Q: How does an antibody grip a surface that mixes positive and negative charges with aromatic rings and exposed loop backbone? Here the binder is an Fv, and the target is the protein with UniProt accession Q39962.

Target: DPTDGFTEVPLTEDNFVIQKPYDKPLNDRYSYKNGIRRLWVYENDKPFKVGSPTRPRTEIRIKGHDYSSGVWQFEGQVHVPEGTSGVTVMQVFGAVNKATALQLRVYNGDLKSYKSNSVATDIYNKWLRVNVIHKVGKGEITVFINGQQKLVVNDDGPAEHYFKCGVYAAPDGSSNYMESRWKNIKLYKSDNK

Starting Fv: VH: QVQLVQSGAEVKKPGASVKVSCKASGYTFTSSYYMAWVRQAPGQGLEWMGLINPSGGSTWYAQKFQGRVTMTRDTSTSTVYMELSSLRSEDTAVYYCARGWEDYDAFDIWGQGTLVTVSS VL: EIVLTQSPDFQSVTPKEKVTITCQASQSIGSSLLWYQQKPDQSPKLLIKYASQSFSGVPSRFSGSGSGTDFTLTINSLEAEDAATYYCHQSYSLPPYTFGGGTKVEIK

Structure prediction before any mutation:
Amino acid sequence: DPTDGFTEVPLTEDNFVIQKPYDKPLNDRYSYKNGIRRLWVYENDKPFKVGSPTRPRTEIRIKGHDYSSGVWQFEGQVHVPEGTSGVTVMQVFGAVNKATALQLRVYNGDLKSYKSNSVATDIYNKWLRVNVIHKVGKGEITVFINGQQKLVVNDDGPAEHYFKCGVYAAPDGSSNYMESRWKNIKLYKSDNK
Amino acid sequence: QVQLVQSGAEVKKPGASVKVSCKASGYTFTSSYYMAWVRQAPGQGLEWMGLINPSGGSTWYAQKFQGRVTMTRDTSTSTVYMELSSLRSEDTAVYYCARGWEDYDAFDIWGQGTLVTVSS
Amino acid sequence: EIVLTQSPDFQSVTPKEKVTITCQASQSIGSSLLWYQQKPDQSPKLLIKYASQSFSGVPSRFSGSGSGTDFTLTINSLEAEDAATYYCHQSYSLPPYTFGGGTKVEIK
């Protein structure tokens, strides 16, 4: 199991900060009911920050546990409804020459690293368990889907890092409406590295 | 190494303007980072003046400075500028540029500061 | 506008003793509170983010605590190089970003 050798880092609601279109109230793009967080956004929504050139998002930014060393793990279960495409659903933020070390994006029911490496197919309308391990000392990120290792990539050098999940419209184009649902979001730190 | 290097000290008379530069190196200037300007009068605390997004050039100014401050950037030289007009003696301060994340969590890298002295 | 009130304004402290600095916000800011250190004639340096998370390279004697409206920076055993002014800063609300008035710590 990808969590073997890891210790859970407790999270409270204070750690789940929602980044959303700057002109929308929270409940217009986010809900949390029965342990399920729904995050959605439209292609023509405003960016998160006034004046930003970035695409629209509704994402959980996990605050309070940014890291620059060690071995850290994100875990969550994601459900993407059919019709959502051209969207980042999970990321490892922080890199030397760009914003992110990893983006997991959905294109037409396929889960990919950015636009290239396939991680899972036929993902619509079902729950997937996602585990992402970042070994900062090795510059390495490993992605697991349903407990199986699917991808190993290099990060992009040292930075302050953190995890995000939700929906973030991709720069190359997206569906008009984008939604992801998340449950059982957890953070882990390795005991021995 | 990530660095912010500011222009040198300036002496100005009341009513003049000053333009301070802040050159960034060691990271992608137009990435997800914002640049803030913060000033500190002698013996006083820190006062935030505004932000600029280097990627698009969009700005956000503290209400106190609206109408007197202009922040710009030059992406070809990775430099931000802060211009403060209609200077008064109480504008005597050290002016800092500082880098922050797109979500404004923290200012993790600061320039060395630029002393602006306004005296008649 | 969120006002941050620091206490005390000034402390003169014997080496190796504990220093406690408080910051009170005029409304709840969750854990969106940072601490900076500014030594004489230097730029501020980030010490603590998100109320209690130490920034890279910060000595373990520095710690932050609190949430909501009441926050504390602690220096467990003061060293000579810790003589500085300390500022709290909130990241909860976009402009204006606000700082506390500062706490100057000197070696007795």

A: It has to match shape and chemistry together. All structures and outcomes here are computed predictions, untested by experiment. H: and L: mark the binder's heavy and light chains, target residues have no prefix, and numbering is sequential along each chain. The best design so far is the reference.

Q: The start has no reliable pose, so the partners of H:Asp103 in CDR-H3 are unknown. Is binding worse after H:D103W?

A: No, it is predicted to be equally poor. The pose stays uncertain, leaving no contacts to interpret.

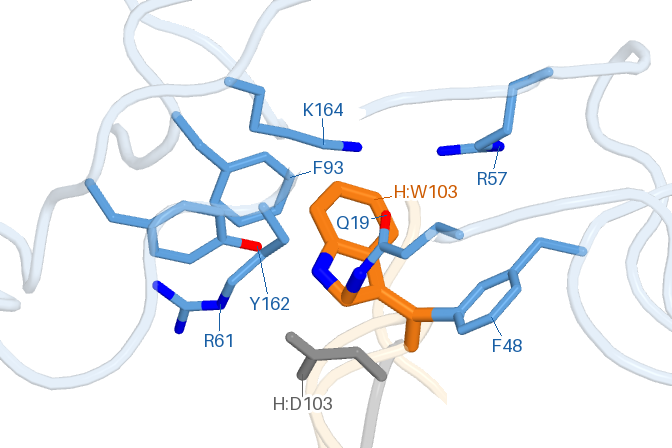
H:D103W near target residues including Arg57, Tyr162 and Lys164, with the old side chain gray, the new orange and the target blue. These views use one predicted model apiece and draw its polar contacts as dashes; the text follows the consensus of the predictions, so the two can differ.

Q: What would you anticipate from H:W101Y in CDR-H3 with L:L94Y in CDR-L3, where partners are also unknown?

A: Essentially no predicted change, and still no dependable pose. The start remains the reference.

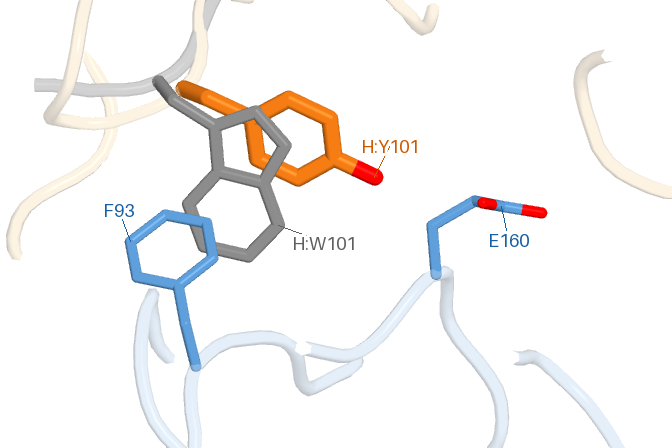
H:W101Y with Phe93 and Glu160, the old binder laid onto the new pose.

Q: How do you rate H:N53Y in CDR-H2 with L:S56R in CDR-L2, again without known contacts?

A: Strongly positive for predicted affinity, making this candidate the reference. H:Tyr53 lies against Gly51, Ser52 and Pro53, while L:Arg56 meets Ser68 and Glu160, with a backbone hydrogen bond to the latter. The larger side chains may anchor separate loops, though neither is tested alone.

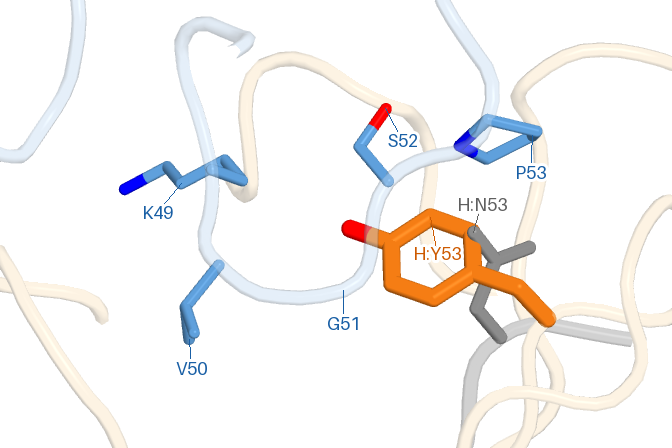
H:N53Y beside the target loop from Lys49 to Pro53.

Q: H:Ser32 in CDR-H1 grazes Thr54. Is H:S32Y a gain or a loss?

A: Seemingly neither in the prediction, so it is dropped. The ring reaches Thr54, Phe93, Ala99 and Tyr168, hydrogen-bonding to the last. Losses elsewhere, at Gly51 and His65, may offset that.

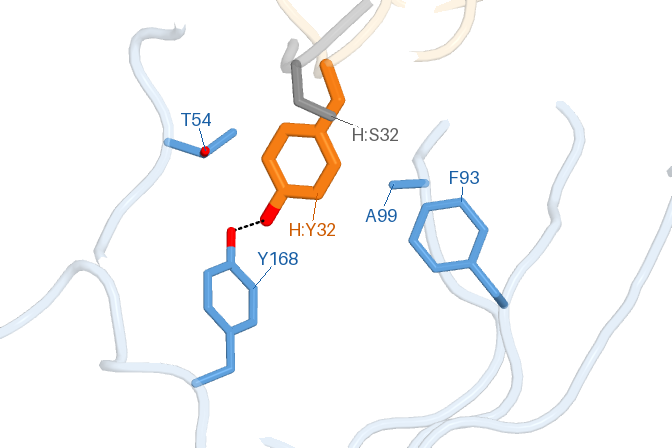
H:S32Y with Thr54, Phe93, Ala99 and Tyr168.

Q: Do H:Y104E, L:S32Y, L:Q53E and L:Y92D strengthen the hold? Only L:Gln53 has steady contacts, touching Gly64 and Asp66 and hydrogen-bonding to the backbone of His65 and Asp66.

A: Yes, modelled binding strengthens, and all four join the reference. H:Glu104 forms salt bridges with Arg61 and Lys63, and L:Glu53 bonds to the Gly64 backbone. L:Tyr32 brushes Val17, while L:Asp92 finds no lasting partner. The bridges plausibly outweigh having both glutamates near the negative Asp66.

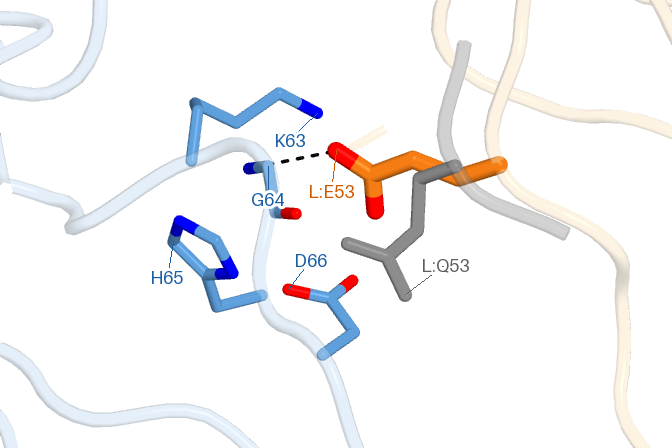
L:Q53E with Lys63, Gly64, His65 and Asp66.

Q: Is binding worse after H:S31D, L:S31D, L:S93Y and L:L94Y? Neither Ser31 has a steady partner, L:Ser93 skims Lys49, and L:Leu94 rests on Val50.

A: No, it is predicted to be about the same, and the reference stands. The tyrosines repeat the old contacts, and H:Asp31 bonds to the Ala99 backbone. L:Asp31 pairs with Lys63 as H:Glu104 loses it, suggesting a mere exchange of partners.

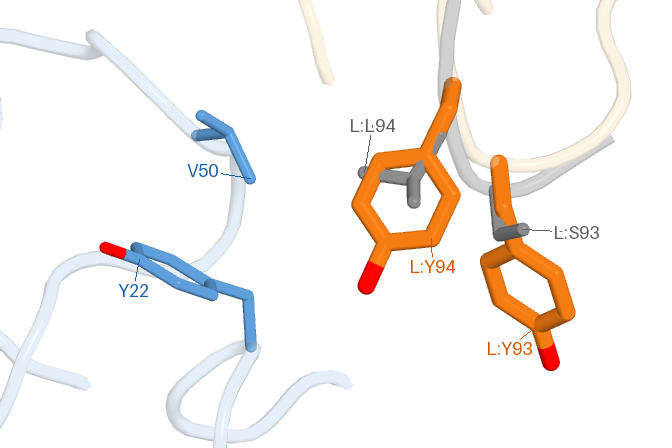
L:L94Y and L:S93Y with Tyr22 and Val50.

Q: What would you expect from H:E102Y with H:A106W? H:Glu102 touches Lys49, hydrogen-bonds to Ser52 and Thr54, and pairs with Arg57; H:Ala106 has no stable contact.

A: Essentially no change in computed binding, so neither is kept. H:Tyr102 rests against Pro53 and Thr54, and H:Trp106 against Glu160. This packing, with new CDR-H1 contacts, may compensate for the lost polar bonds.

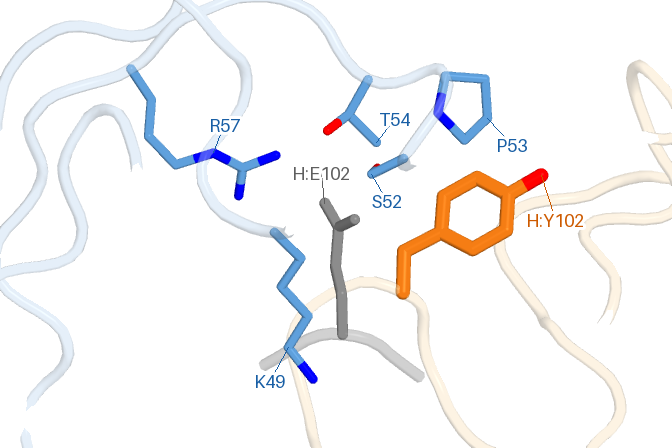
H:E102Y with Lys49, Ser52, Pro53, Thr54 and Arg57.

Q: Rate just H:S31D and L:S31D, replacing those two unengaged serines.

A: Most likely null for predicted affinity, leaving the reference unchanged. H:Asp31 meets Lys98 and bonds to the Ala99 backbone, but L:Asp31 again gains Lys63 while H:Glu104 loses it. Gains and losses appear to cancel.

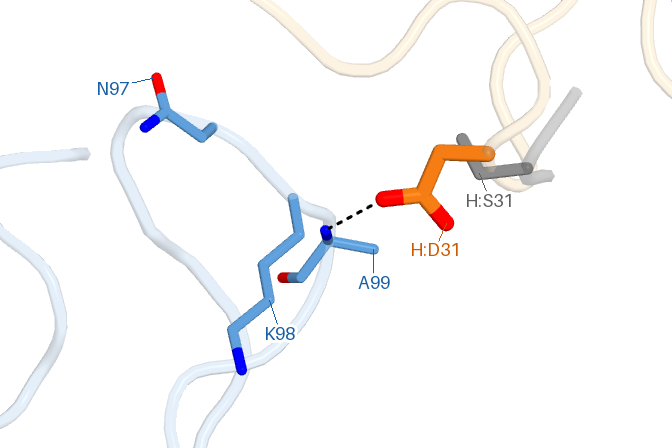
H:S31D with Asn97, Lys98 and Ala99.

Q: Is combining H:S31D, H:S32Y and H:W101Y a gain or a loss? H:Ser31 is unengaged, H:Ser32 grazes Thr54 and Ala99, and H:Trp101 lies on Phe93 and hydrogen-bonds to Tyr162.

A: Seemingly a loss in modelled binding, so the candidate is discarded. H:Asp31 meets Lys98 and Ala99 again, and H:Tyr32 touches only Thr54. H:Tyr101 keeps Phe93 but lacks the Tyr162 bond, one possible cause among three replacements.

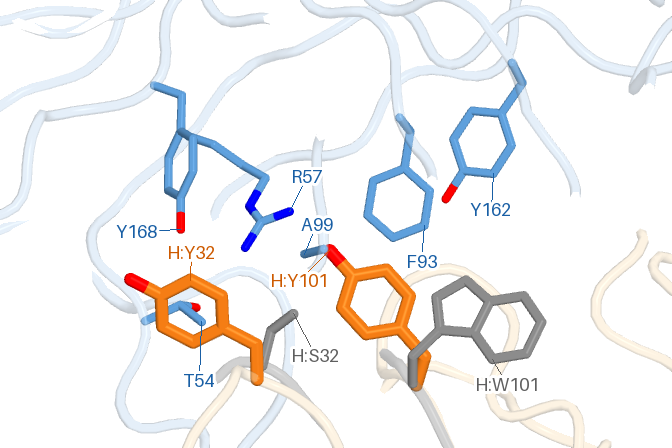
H:W101Y and H:S32Y with target residues including Thr54, Phe93 and Tyr162.

Q: Does H:E102I with L:F55S tighten the grip? H:Glu102 has its bonds to Ser52, Thr54 and Arg57, and L:Phe55 in CDR-L2 leans on Glu160.

A: No, predicted binding weakens, and the reference stays. The pose shifts, H:Ile102 touches only Thr54, and L:Ser55 loses contact. Isoleucine cannot make glutamate's polar bonds and serine offers little packing surface, so either could contribute.

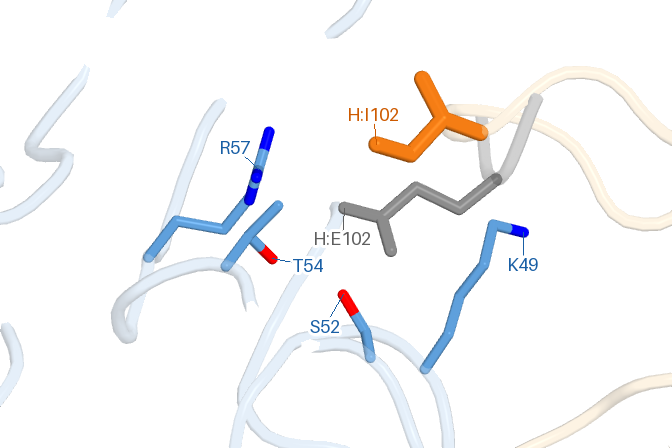
H:E102I with Lys49, Ser52, Thr54 and Arg57.

Q: Is binding worse after H:S31D, H:S32Y and L:S91Y? Of these serines, only H:Ser32 touches the target, lightly, at Thr54 and Ala99.

A: No, it is predicted to improve, and this becomes the reference. H:Asp31 engages Lys98 and the Ala99 backbone. H:Tyr32 fits among Thr54, Arg57, Phe93 and Ala99, hydrogen-bonding to Arg57, while L:Tyr91 in CDR-L3 brushes Lys63. Elsewhere, H:Tyr27 reaches Asn97 and L:Tyr97 bonds to Lys49. The benefit may depend on the combination, since earlier candidates carrying these heavy-chain replacements show none.

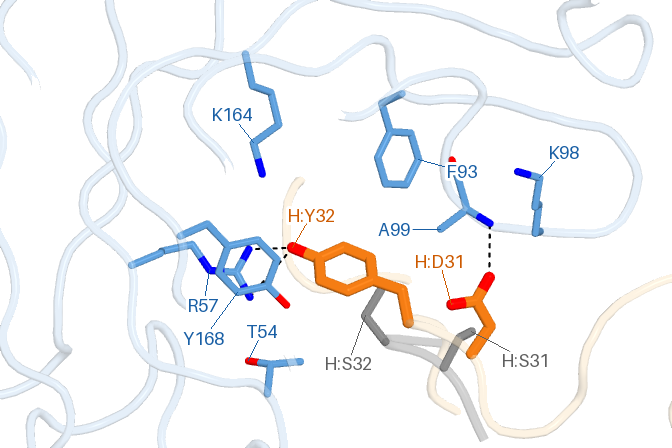
H:S32Y and H:S31D with target residues including Thr54, Arg57, Phe93, Lys98 and Ala99.

Q: What do you anticipate from L:K49I with L:F55H? Framework residue L:Lys49 forms salt bridges with Asp66 and Glu160, despite the nearby positive Arg61, and L:Phe55 rests on Glu160.

A: A predicted decline, so both are rejected. L:Ile49 only skims Lys63, and L:His55 has no steady partner. Losing the bridges and packing probably costs more than relieving the repulsion saves.

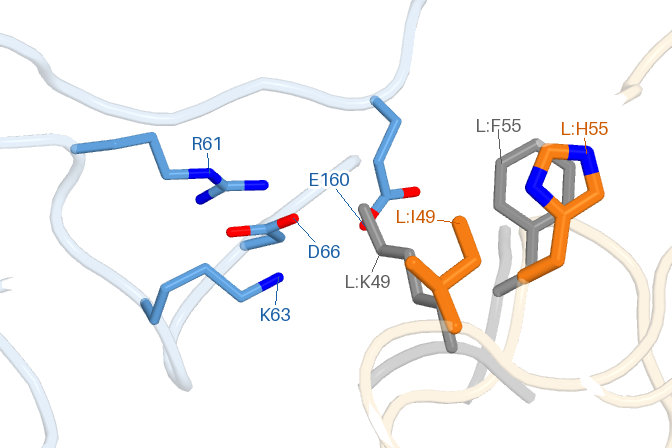
L:K49I and L:F55H with Arg61, Lys63, Asp66 and Glu160.

Q: Rate H:E102Y with L:S93Y and L:P96D. H:Glu102 now touches Phe48 and bonds with Lys49, Ser52, Thr54 and Arg57; neither CDR-L3 residue has a lasting contact.

A: Strongly negative for predicted affinity, and the reference holds. The pose moves, H:Tyr102 meets only Pro53 and Thr54, and H:Thr28 loses its bonds to Asn97. The new light-chain residues remain unengaged. Losing glutamate's network may hurt, but H:E102Y is tolerated in an earlier combination, so removing proline's restraint on the loop could also matter.

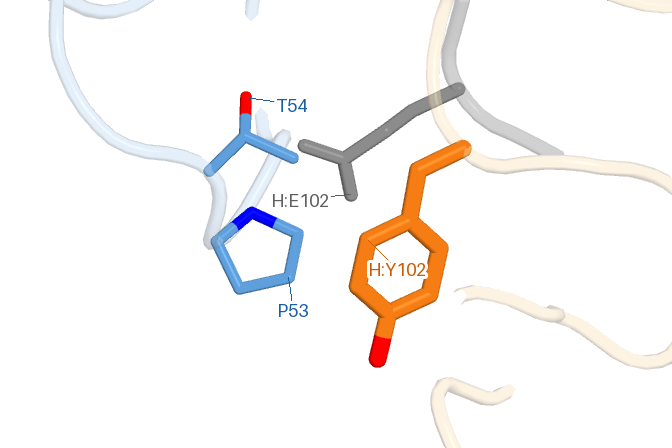
H:E102Y with Pro53 and Thr54, the old binder laid onto the new pose.

Q: Are H:W101Y, H:A106W and L:S31D together a gain or a loss? H:Trp101 holds Phe93 and Tyr162, while the other two lack steady partners.

A: Seemingly a loss, as modelled, so none carries forward. H:Tyr101 meets Phe93 and Ala99, H:Trp106 grazes Arg61, Asp66 and Tyr162, and L:Asp31 pairs with Lys63. Meanwhile H:Tyr32 loses Arg57 and Phe93, suggesting disturbed packing nearby.

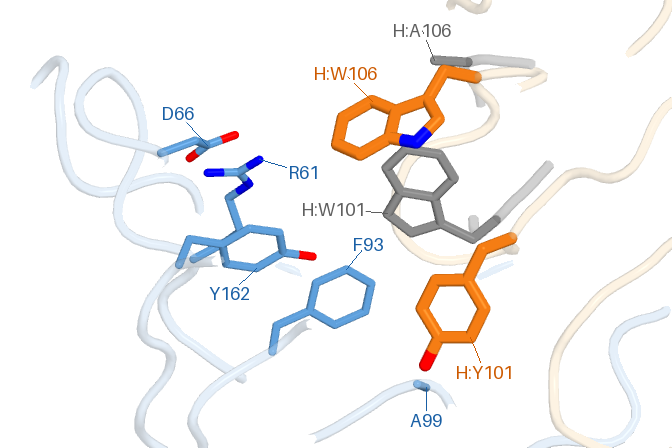
H:W101Y and H:A106W with Arg61, Asp66, Phe93, Ala99 and Tyr162.

Q: Does H:W101Y alone, replacing that partner of Phe93 and Tyr162, strengthen the hold?

A: No, predicted binding gets far weaker, so tryptophan stays. Tyrosine keeps Phe93 but loses the Tyr162 hydrogen bond, and CDR-H1 gives up contacts with Asn97 and Thr54. The larger indole probably both supplies that bond and supports the neighbouring loop. The starting design presumably has no settled interface for this replacement to spoil.

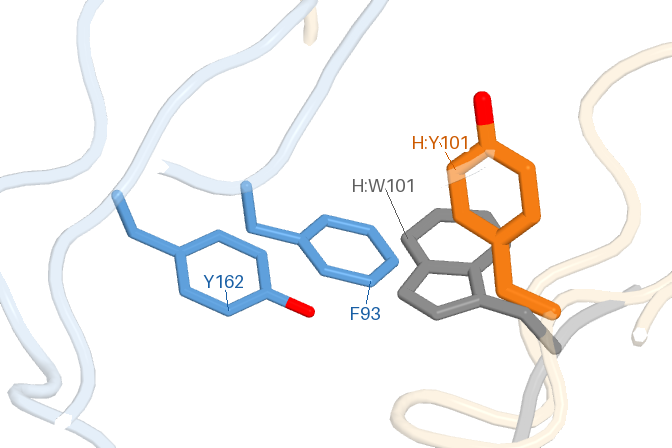
H:W101Y with Phe93 and Tyr162.

Q: Which design is best overall?

A: The one carrying H:S31D, H:S32Y, H:N53Y, H:Y104E, L:S32Y, L:Q53E, L:S56R, L:S91Y and L:Y92D. It is predicted to bind far better than the start, with a confidently modelled interface.

Its sequence: VH: QVQLVQSGAEVKKPGASVKVSCKASGYTFTDYYYMAWVRQAPGQGLEWMGLIYPSGGSTWYAQKFQGRVTMTRDTSTSTVYMELSSLRSEDTAVYYCARGWEDEDAFDIWGQGTLVTVSS VL: EIVLTQSPDFQSVTPKEKVTITCQASQSIGSYLLWYQQKPDQSPKLLIKYASESFRGVPSRFSGSGSGTDFTLTINSLEAEDAATYYCHQYDSLPPYTFGGGTKVEIK

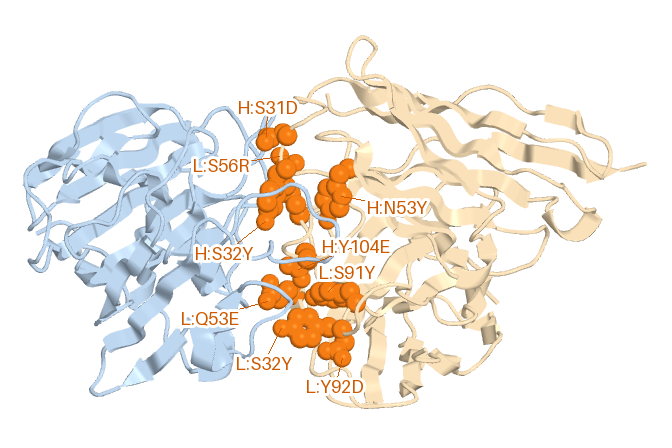
The whole final complex, target pale blue and binder pale orange, with side chains that differ from the start as orange spheres.

Q: What does this target want from a binder?

A: The predictions favor tryptophan at H:101, against Phe93 and Tyr162, followed by an acidic run facing the target's positive charges. H:Glu102 pairs with Arg57, H:Asp103 with Arg57 and Lys164, H:Glu104 with Arg61 and Lys63, and H:Asp105 with Lys49.

Around that core they favor tyrosines at H:32 and H:53 for packing, and small polar residues, H:Thr28 and H:Asp31, bonding to the backbone of Asn97 and Ala99. The acidic patch of Asp66 and Glu160 suits a positive L:Lys49, with bulky L:Phe55 and L:Arg56 against Glu160. Most of these preferences rest on modelled contacts or grouped replacements.

The predictions argue most directly against tyrosine at H:101. They also discourage stripping the charge from H:Glu102 or L:Lys49 without compensation, and show no benefit from an acid at L:31 competing for Lys63.